# Side chains at the interface of a nanobody and a cupin protein

The target is a Cupin type-2 domain-containing protein.

Target sequence: MRIDFNQIQEMTMPCLHGGPGEMSARFFGGEGGKLISCRIHPGGGIGLHSHPTSDDVNFVLLGTGLAVCDGQEESLEPGVCHICKKGSEHSIQNTGEGDLVLLTVVVEREDGREKDT

Starting nanobody, numbered sequentially rather than by an antibody scheme: QVQLVESGGGMVQPGGSLRLSCAASGFTFSRYFMAWVRRAPGKGPEWVSTIIDDGILYYYADSVKGRFTISRDNAKNTLYLQMNSLKPEDTALYYCARVTYIPKPKVEDVVDYWGQGTQVTVSS

Co-folded model of the target and the binder:
């Protein structure tokens, strides 16, 4: 499977989960989870939320930020991967003057649905 | 088998309202993005609206924004489109679609499965 994110419409929106500011993102989704290319604009942040069924994997491509995961602070800079595991909660704040650029992989974990082959 | 069955189409006067439904089966509905796509007479498919898997985010084509509302009920495996302030240019065959994202302008490249469509006709 080949996915060309350049062909996905970017959407600008208020930051998710009641966070401050705005973000711009491209979403790809399916049964196994989501791929998200996003830019959290200066002053923006994704609000505190939980992941009851999925791991939320965030690879930092550009910018600086701060994640708070289960009450613990994690600095974000290019090359860092922030992971919020299933059952945990986190927030992500852009702390820089430019965009905080993330490549996010949401991996759905088993939810009790039988996969009949 | 994946099945998408649309209903709720019909004839309506300009300014009227209709509510479309799409019954989904044969897949884990709550894990997929869903969309409404329409095909007007003599035109190619046009993206109308998409809703992500958990229903938190929705996207609308500019032509319908403020008039149409997409929603989903994951407990009932059902997708909805509330259409208000209908115009003659909204006349089309409306499809329920299982999608992964919304490209412009080639809608059909991202649709996994289509329903059979429900006709909406807006005329005086």
């Amino acid at each position: 499977m080949r996915i060309d994110f350049n062909q996905i419409q970017e959407m600008t929106m208020p930051c998710l989960h009641g966070g401050p500011g705005e973000m711009s993102a491209r979403f790809f989704g399916g049964e196994g989870g989501k791929l998200i290319s996003c830019r959290i604009h200066p002053g923006g942040g994704i609000g505190l939320h939980s992941h009851p069924t999925s791991d939320d994997v965030n690879f930092v491509l550009l910018g600086t930020g701060l994640a708070v995961c289960d009450g613990q602070e994690e600095s974000l800079e290019p090359g860092v991967c922030h992971i919020c595991k299933k059952g945990s909660e986190h927030s992500i704040q852009n702390t820089g003057e430019g965009d905080l650029v993330l490549l996010t992989v949401v991996v759905e974990r088993e939810d009790g649905r039988e996969k009949d082959t | 088998q994946v099945q998408l069955v649309e209903s709720g189409g019909g004839m309506v006067q300009p300014g009227g309202s209709l509510r479309l439904s799409c019954a989904a089966s044969g897949f884990t509905f709550s894990r997929y993005f869903m969309a409404w796509v329409r095909r007007a007479p003599g035109k190619g498919p046009e993206w109308v609206s998409t809703i992500i898997d958990d229903g938190i985010l929705y996207y609308y084509a500019d032509s319908v924004k403020g008039r149409f509302t997409i929603s989903r009920d994951n407990a009932k495996n059902t997708l909805y489109l509330q259409m208000n302030s209908l115009k003659p240019e909204d006349t089309a065959l409306y499809y329920c679609a299982r999608v992964t994202y919304i490209p412009k302008p080639k809608v059909e490249d991202v649709v996994d499965y289509w329903g059979q469509g429900t006709q909406v006709t807006v005329s005086s």

Every structure and effect described here comes from computational prediction, not measurement.

## The binding loops and the target's polar residues

Step 1 combines D53T and K104P. The nanobody's Asp53, in CDR2, forms a salt bridge with target Lys34 and lies near the like-charged Glu108, while its Lys104, in CDR3, rests against target Gln9. In this variant, the predicted interaction is weakened, so the starting design remains the reference. The variant cannot be placed reliably on the target. Losing a charge pair or constraining the loop with proline could each be responsible.

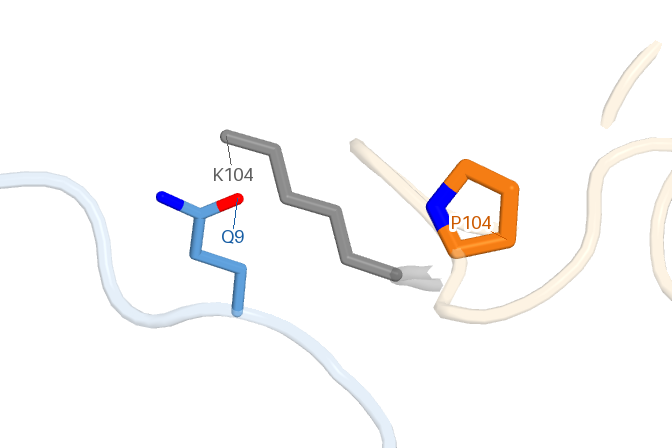
K104P beside target Gln9, with the old side chain gray, the new one orange and target residues blue, as in all the close-ups. The close-ups each come from a single predicted structure, whose polar contacts are dashed; only those that persist from model to model count as bonds in the text.

Step 2 makes T28Q in CDR1, where Thr28 only grazes target Glu31. The modelled grip is about as tight as before, and the reference stays. Gln28 finds no lasting contact, which suggests that this position contributes little at this stage.

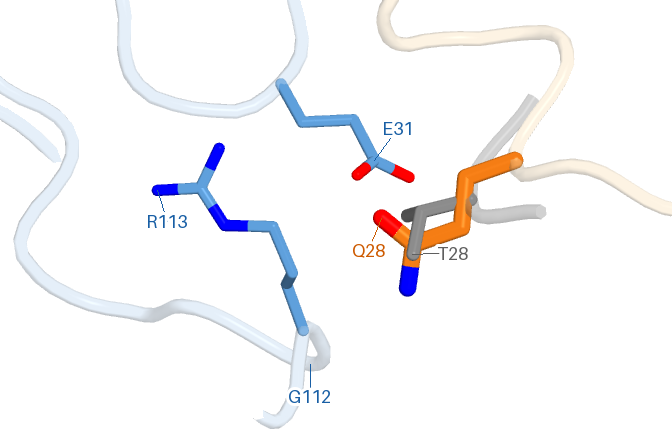
T28Q with target Glu31, Gly112 and Arg113.

Step 3 changes CDR3 with I102M, P103L and V111D. Ile102 shares a backbone hydrogen bond with target Gln9, Pro103 brushes target Gln7, and Val111 has no consistent partner. Against the reference, the variant ranks lower for predicted binding and is dropped. Its position on the target is uncertain, so the contacts cannot tell us which mutation matters.

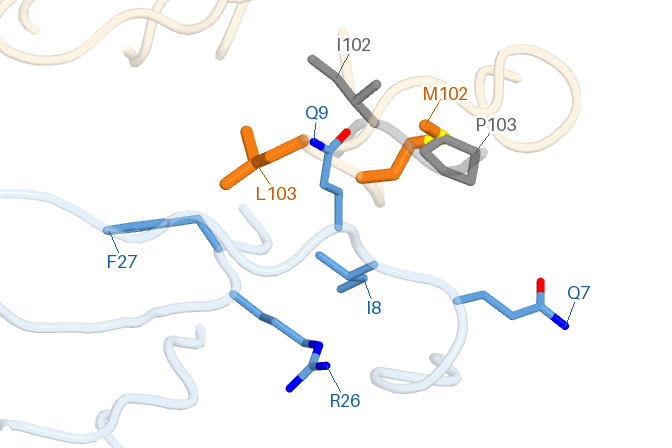
I102M and P103L, laid onto the earlier design's pose, with target Gln7, Ile8, Gln9, Arg26 and Phe27.

## Around target Phe27 and Phe28

Step 4 makes I52L in CDR2, where Ile52 has no stable contact with the target. The predicted interaction is greatly strengthened, and this variant becomes the reference. Leu52 now lies against target Phe27. Leucine and isoleucine are isomers, but leucine branches farther from the backbone, and that shape probably brings its methyl groups within reach of the ring.

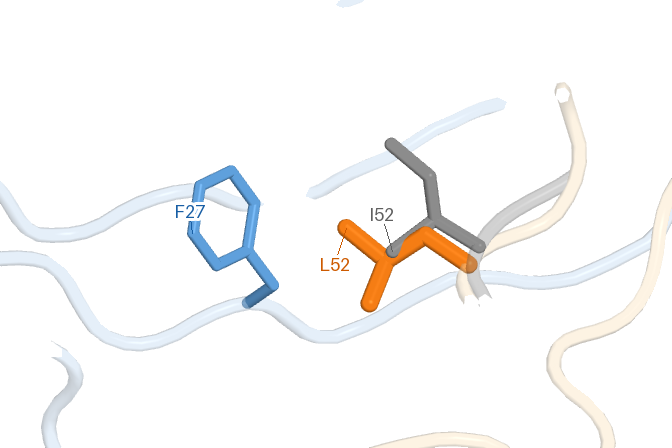
I52L beside target Phe27.

Step 5 combines L57V, T100L and P105Y. Leu57 contacts target Met13, Leu16 and Phe27. Thr100 sits against target Phe28 and shares a backbone hydrogen bond with Gly29, while Pro105 just reaches target Gln9. The modelled grip is tighter than before, and all three mutations enter the reference.

Val57 trades target Leu16 for Met11, Leu100 keeps its predecessor's contacts, and Tyr105 leans on target Gln7. Leucine may suit an aromatic neighbor better than polar threonine does, and tyrosine offers more surface than proline, but no single mutation can be credited.

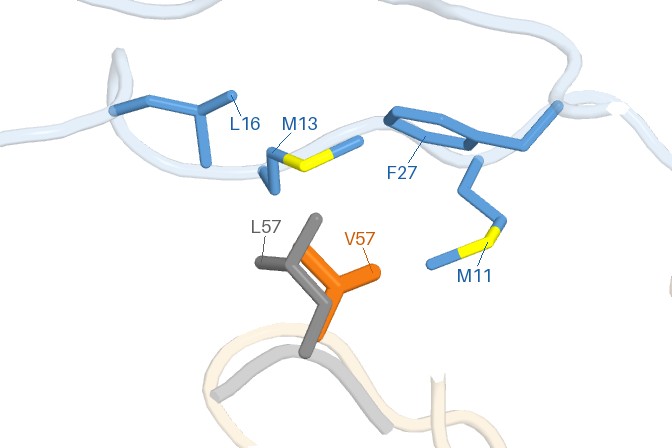
L57V among target Met11, Met13, Leu16 and Phe27.

Step 6 brings Y32K, Y101N and I102H. Tyr32 touches target Gly30 and Glu31, hydrogen bonding to the latter, and Tyr101 covers target Ile8 and Phe28. In this reference, Ile102 adds packing against target Gln9 and Met11 to its backbone bond. The variant ranks lower for predicted binding and is set aside.

Lys32 forms a salt bridge with target Glu31, while Asn101 and His102 keep the old partners. Elsewhere, Lys104 gains contact with target Asn6 and Gln9, but Thr28 and Arg31 lose contacts with target Glu31, and Tyr59 leaves target Gln9. Polar side chains may be a poorer match for the greasy surface beneath CDR3.

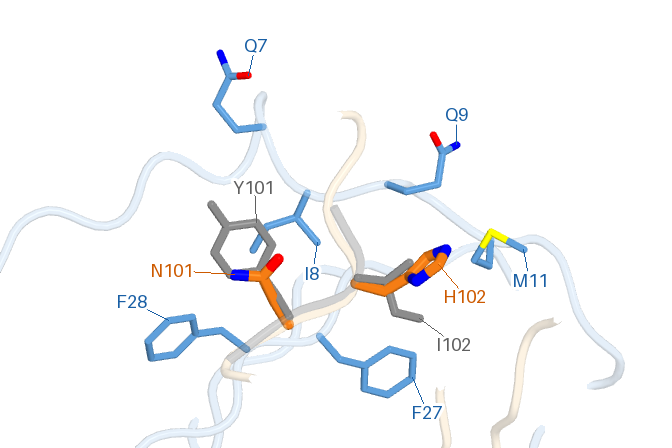
I102H and Y101N with target Ile8, Gln9, Met11 and Phe28 among the residues drawn.

Step 7 combines T28N, F33D and Y59H. Thr28 now hydrogen bonds to target Glu31, Phe33 nestles against target Phe27, Phe28, Gly29 and Lys34, and Tyr59 meets target Gln9 and Met11. The predicted interaction is severely weakened, and the reference stands. No dependable arrangement of the complex emerges. Burying aspartate beside aromatic rings would be costly because its charge must shed water, although the other mutations may contribute.

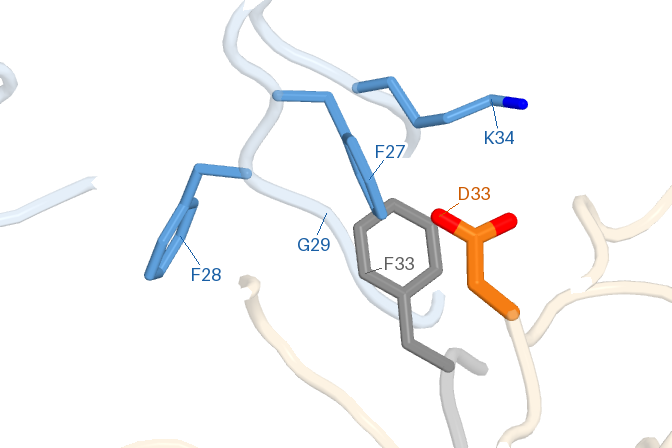
F33D with target Phe27, Phe28, Gly29 and Lys34.

## Target Lys34 and the neighboring hydrophobic surface

Step 8 makes D53E and Y58T in CDR2. Asp53 lies against target Lys34 in a salt bridge, and Tyr58 skims target Met11. The modelled grip is tighter, and this variant becomes the reference. Glu53 and Thr58 repeat the old contacts, which therefore do not explain the gain. Glutamate's extra methylene might ease the geometry of the charge pair, but its effect is not separated from that of Y58T.

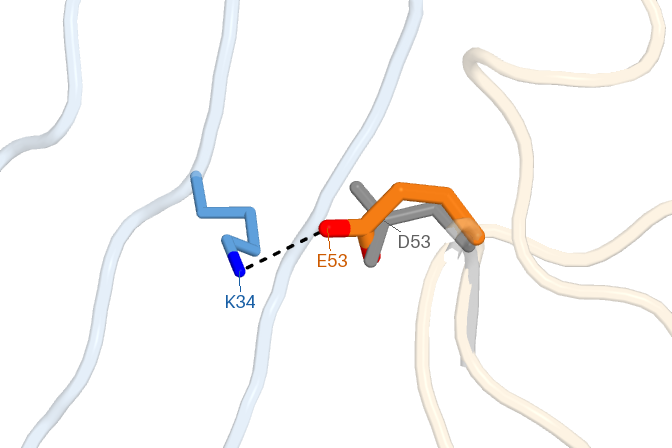
D53E beside target Lys34.

Step 9 tests Y101L alone, replacing the CDR3 ring that covers target Ile8 and Phe28. Against the reference, the variant ranks far lower for predicted binding and is not kept. Leu101 still touches both residues, so having the same partners does not guarantee an equally good fit. Tyrosine's broad, flat ring probably supplies packing that neither leucine nor the earlier asparagine reproduces.

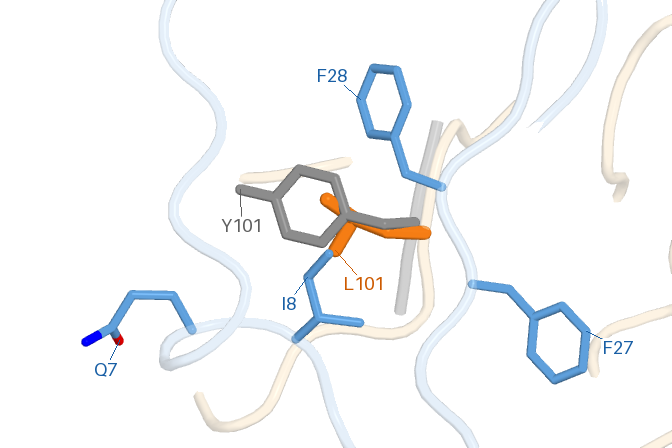
Y101L with target Gln7, Ile8, Phe27 and Phe28.

Step 10 makes E53Q, changing the residue paired with target Lys34. The predicted interaction is greatly weakened, so Glu53 stays. Gln53 makes only glancing contact with target Gly29, Gly30, Gly33 and Lys34, and new contacts from nanobody Lys104 to target Asn6 and Ile8 do not compensate. Glutamine is nearly the size of glutamate but neutral, so this comparison points to the negative charge as the important feature.

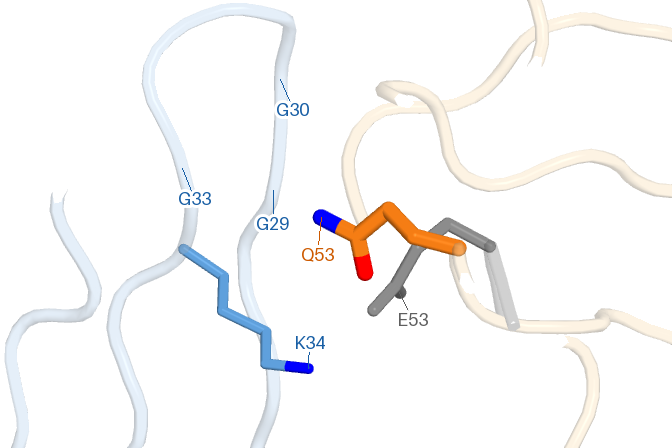
E53Q with target Gly29, Gly30, Gly33 and Lys34.

Step 11 combines F33L, L100F and K104R. Phe33 contacts target Phe27 through Gly29 and Lys34, and Leu100 engages target Phe28 and Gly29. Lys104 now lies against target Gln7, sharing a backbone hydrogen bond with it, near the target's positive Arg26. The modelled grip is much looser, and the reference is unchanged.

Phe100 and Arg104 preserve the old contacts, and Arg104 adds a hydrogen bond to the backbone of target Asn6. Leu33, however, merely brushes target Gly29. Lost ring packing at position 33 is the likeliest cause, though it is not tested alone.

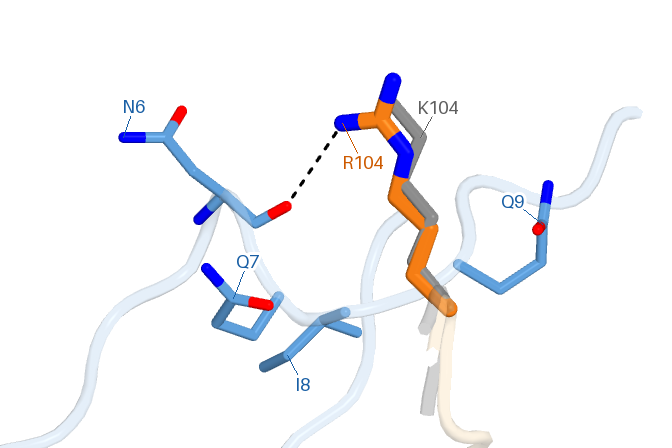
K104R beside target Asn6, Gln7, Ile8 and Gln9.

Step 12 brings F33I, Y59R and I102V. Phe33 occupies the same patch, while Tyr59 and Ile102 both rest on target Gln9 and Met11. The variant ranks far below the reference for predicted binding and is discarded.

Ile33 scarcely reaches target Phe27. Arg59 and Val102 keep target Met11 but stop packing against Gln9, although Val102 retains the backbone bond. Nanobody Glu53 also loses target Lys34, while CDR1 gains polar contacts with target Glu31. The Phe33 ring may help position that lysine, but the accompanying mutations leave this uncertain.

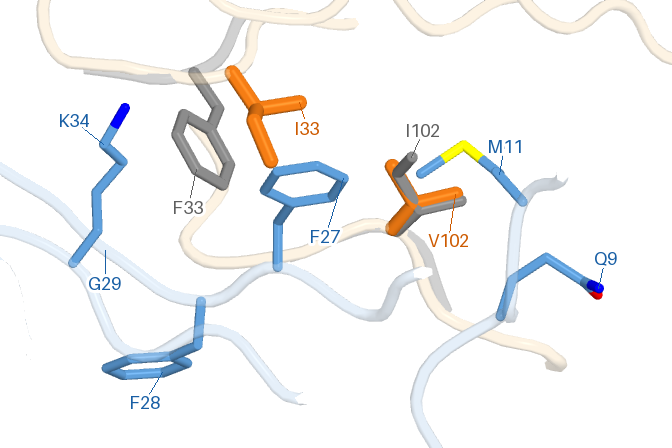
I102V and F33I with target Gln9, Met11, Phe27, Phe28, Gly29 and Lys34.

Step 13 returns two positions to their starting residues with E53D and L100T. Glu53 pairs with target Lys34, and Leu100 touches target Phe28 while bonding to the Gly29 backbone. The predicted interaction is weakened, and neither mutation is kept. All those contacts persist, and nanobody Lys104 adds others with target Asn6 and Ile8, so the contacts offer no clear explanation. Shorter reach at position 53, less nonpolar surface at 100, or both could matter.

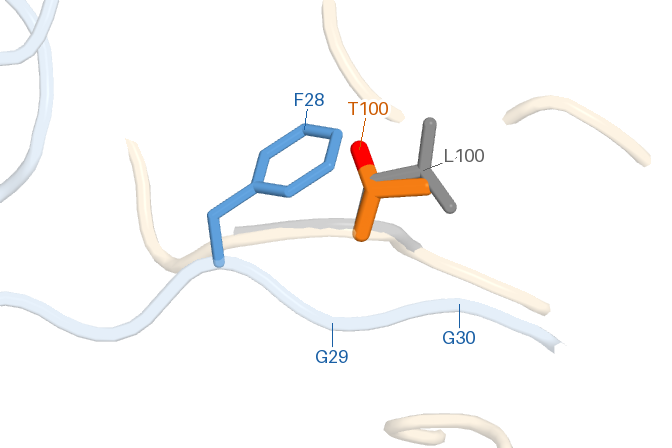
L100T with target Phe28, Gly29 and Gly30.

## CDR1 and the target's acidic residues

Step 14 combines T28E and Y59N. Thr28 hydrogen bonds to target Glu31, and Tyr59 lies across target Gln9 and Met11. The modelled grip is looser than before, so the reference holds. Glu28 puts a negative charge near target Glu31, and Asn59 keeps only target Met11, while Lys104 gains a bond to the backbone of target Asn6. Charge repulsion and reduced packing are both plausible costs.

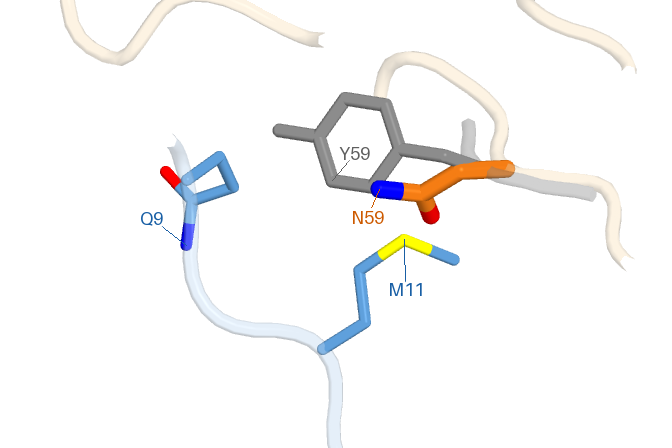
Y59N beside target Gln9 and Met11.

Step 15 tests R31Y. Arg31 rests against target Glu31 and Glu108, forms a salt bridge with the latter, and hydrogen bonds to the backbone of target Glu110. The variant ranks far lower for predicted binding, and Arg31 stays. Tyr31 retains only the packing against target Glu31, and the nanobody's Thr28 and Tyr32 lose their hydrogen bonds to that residue. Arginine seems both to complement this acidic patch and to steady the surrounding loop.

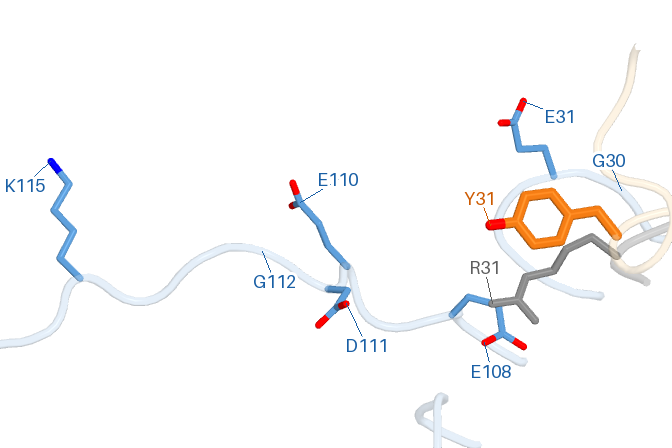
R31Y amid target residues including Glu31, Glu108, Glu110 and Asp111.

Step 16 pairs R31N with Y105T. Arg31 engages the same glutamates, and Tyr105 leans on target Gln7. The predicted interaction is greatly weakened, and the reference is retained.

Asn31 only skims target Gly30, Glu31 and Asp111, and Thr105 has no persistent partner. Thr28 loses its bond to target Glu31 and Phe33 leaves target Lys34, although Lys104 gains contacts with target Asn6 and Ile8. The result fits a need for a long, positive side chain at position 31, but Y105T may share the cost.

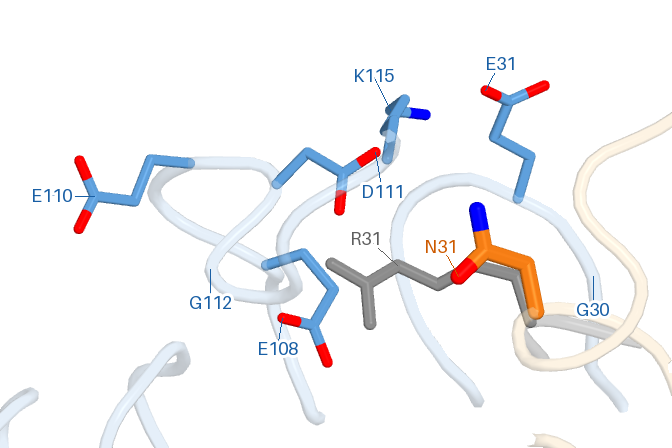
R31N amid target residues including Gly30, Glu31, Glu108 and Asp111.

## The whole interface

The best design is the reference from step 8, carrying I52L, D53E, L57V, Y58T, T100L and P105Y. It ranks far above the start for predicted binding, and its interface is modelled with confidence.

Final sequence: QVQLVESGGGMVQPGGSLRLSCAASGFTFSRYFMAWVRRAPGKGPEWVSTILEDGIVTYYADSVKGRFTISRDNAKNTLYLQMNSLKPEDTALYYCARVLYIPKYKVEDVVDYWGQGTQVTVSS

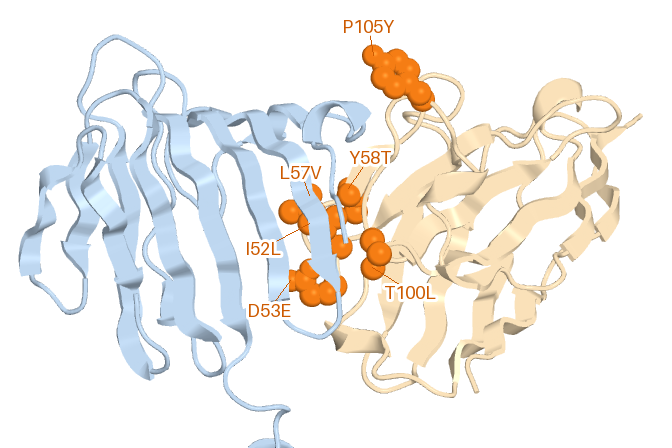
The final complex, with the target pale blue, the nanobody pale orange and side chains that differ from the start as orange spheres.

The predictions favor a binder with a closely fitted hydrophobic center and complementary charges beside it. Single mutations give the clearest evidence: Leu52 against target Phe27, aromatic Tyr101 over target Ile8 and Phe28, an acidic residue at 53 for target Lys34, and Arg31 for the patch around target Glu108.

Combined mutations give more tentative support to a phenylalanine ring at binder position 33, glutamate over aspartate at 53, leucine at 100, and tyrosines at 32, 59 and 105. The favored CDR3 also forms backbone hydrogen bonds from positions 100, 102 and 104 to target Gly29, Gln9 and Gln7, respectively.

The predictions argue against neutralizing binder position 31 or 53 and against trading the ring at 101 for a smaller side chain. Removing the ring at 33 or placing an acid at 28, beside target Glu31, is probably also best avoided.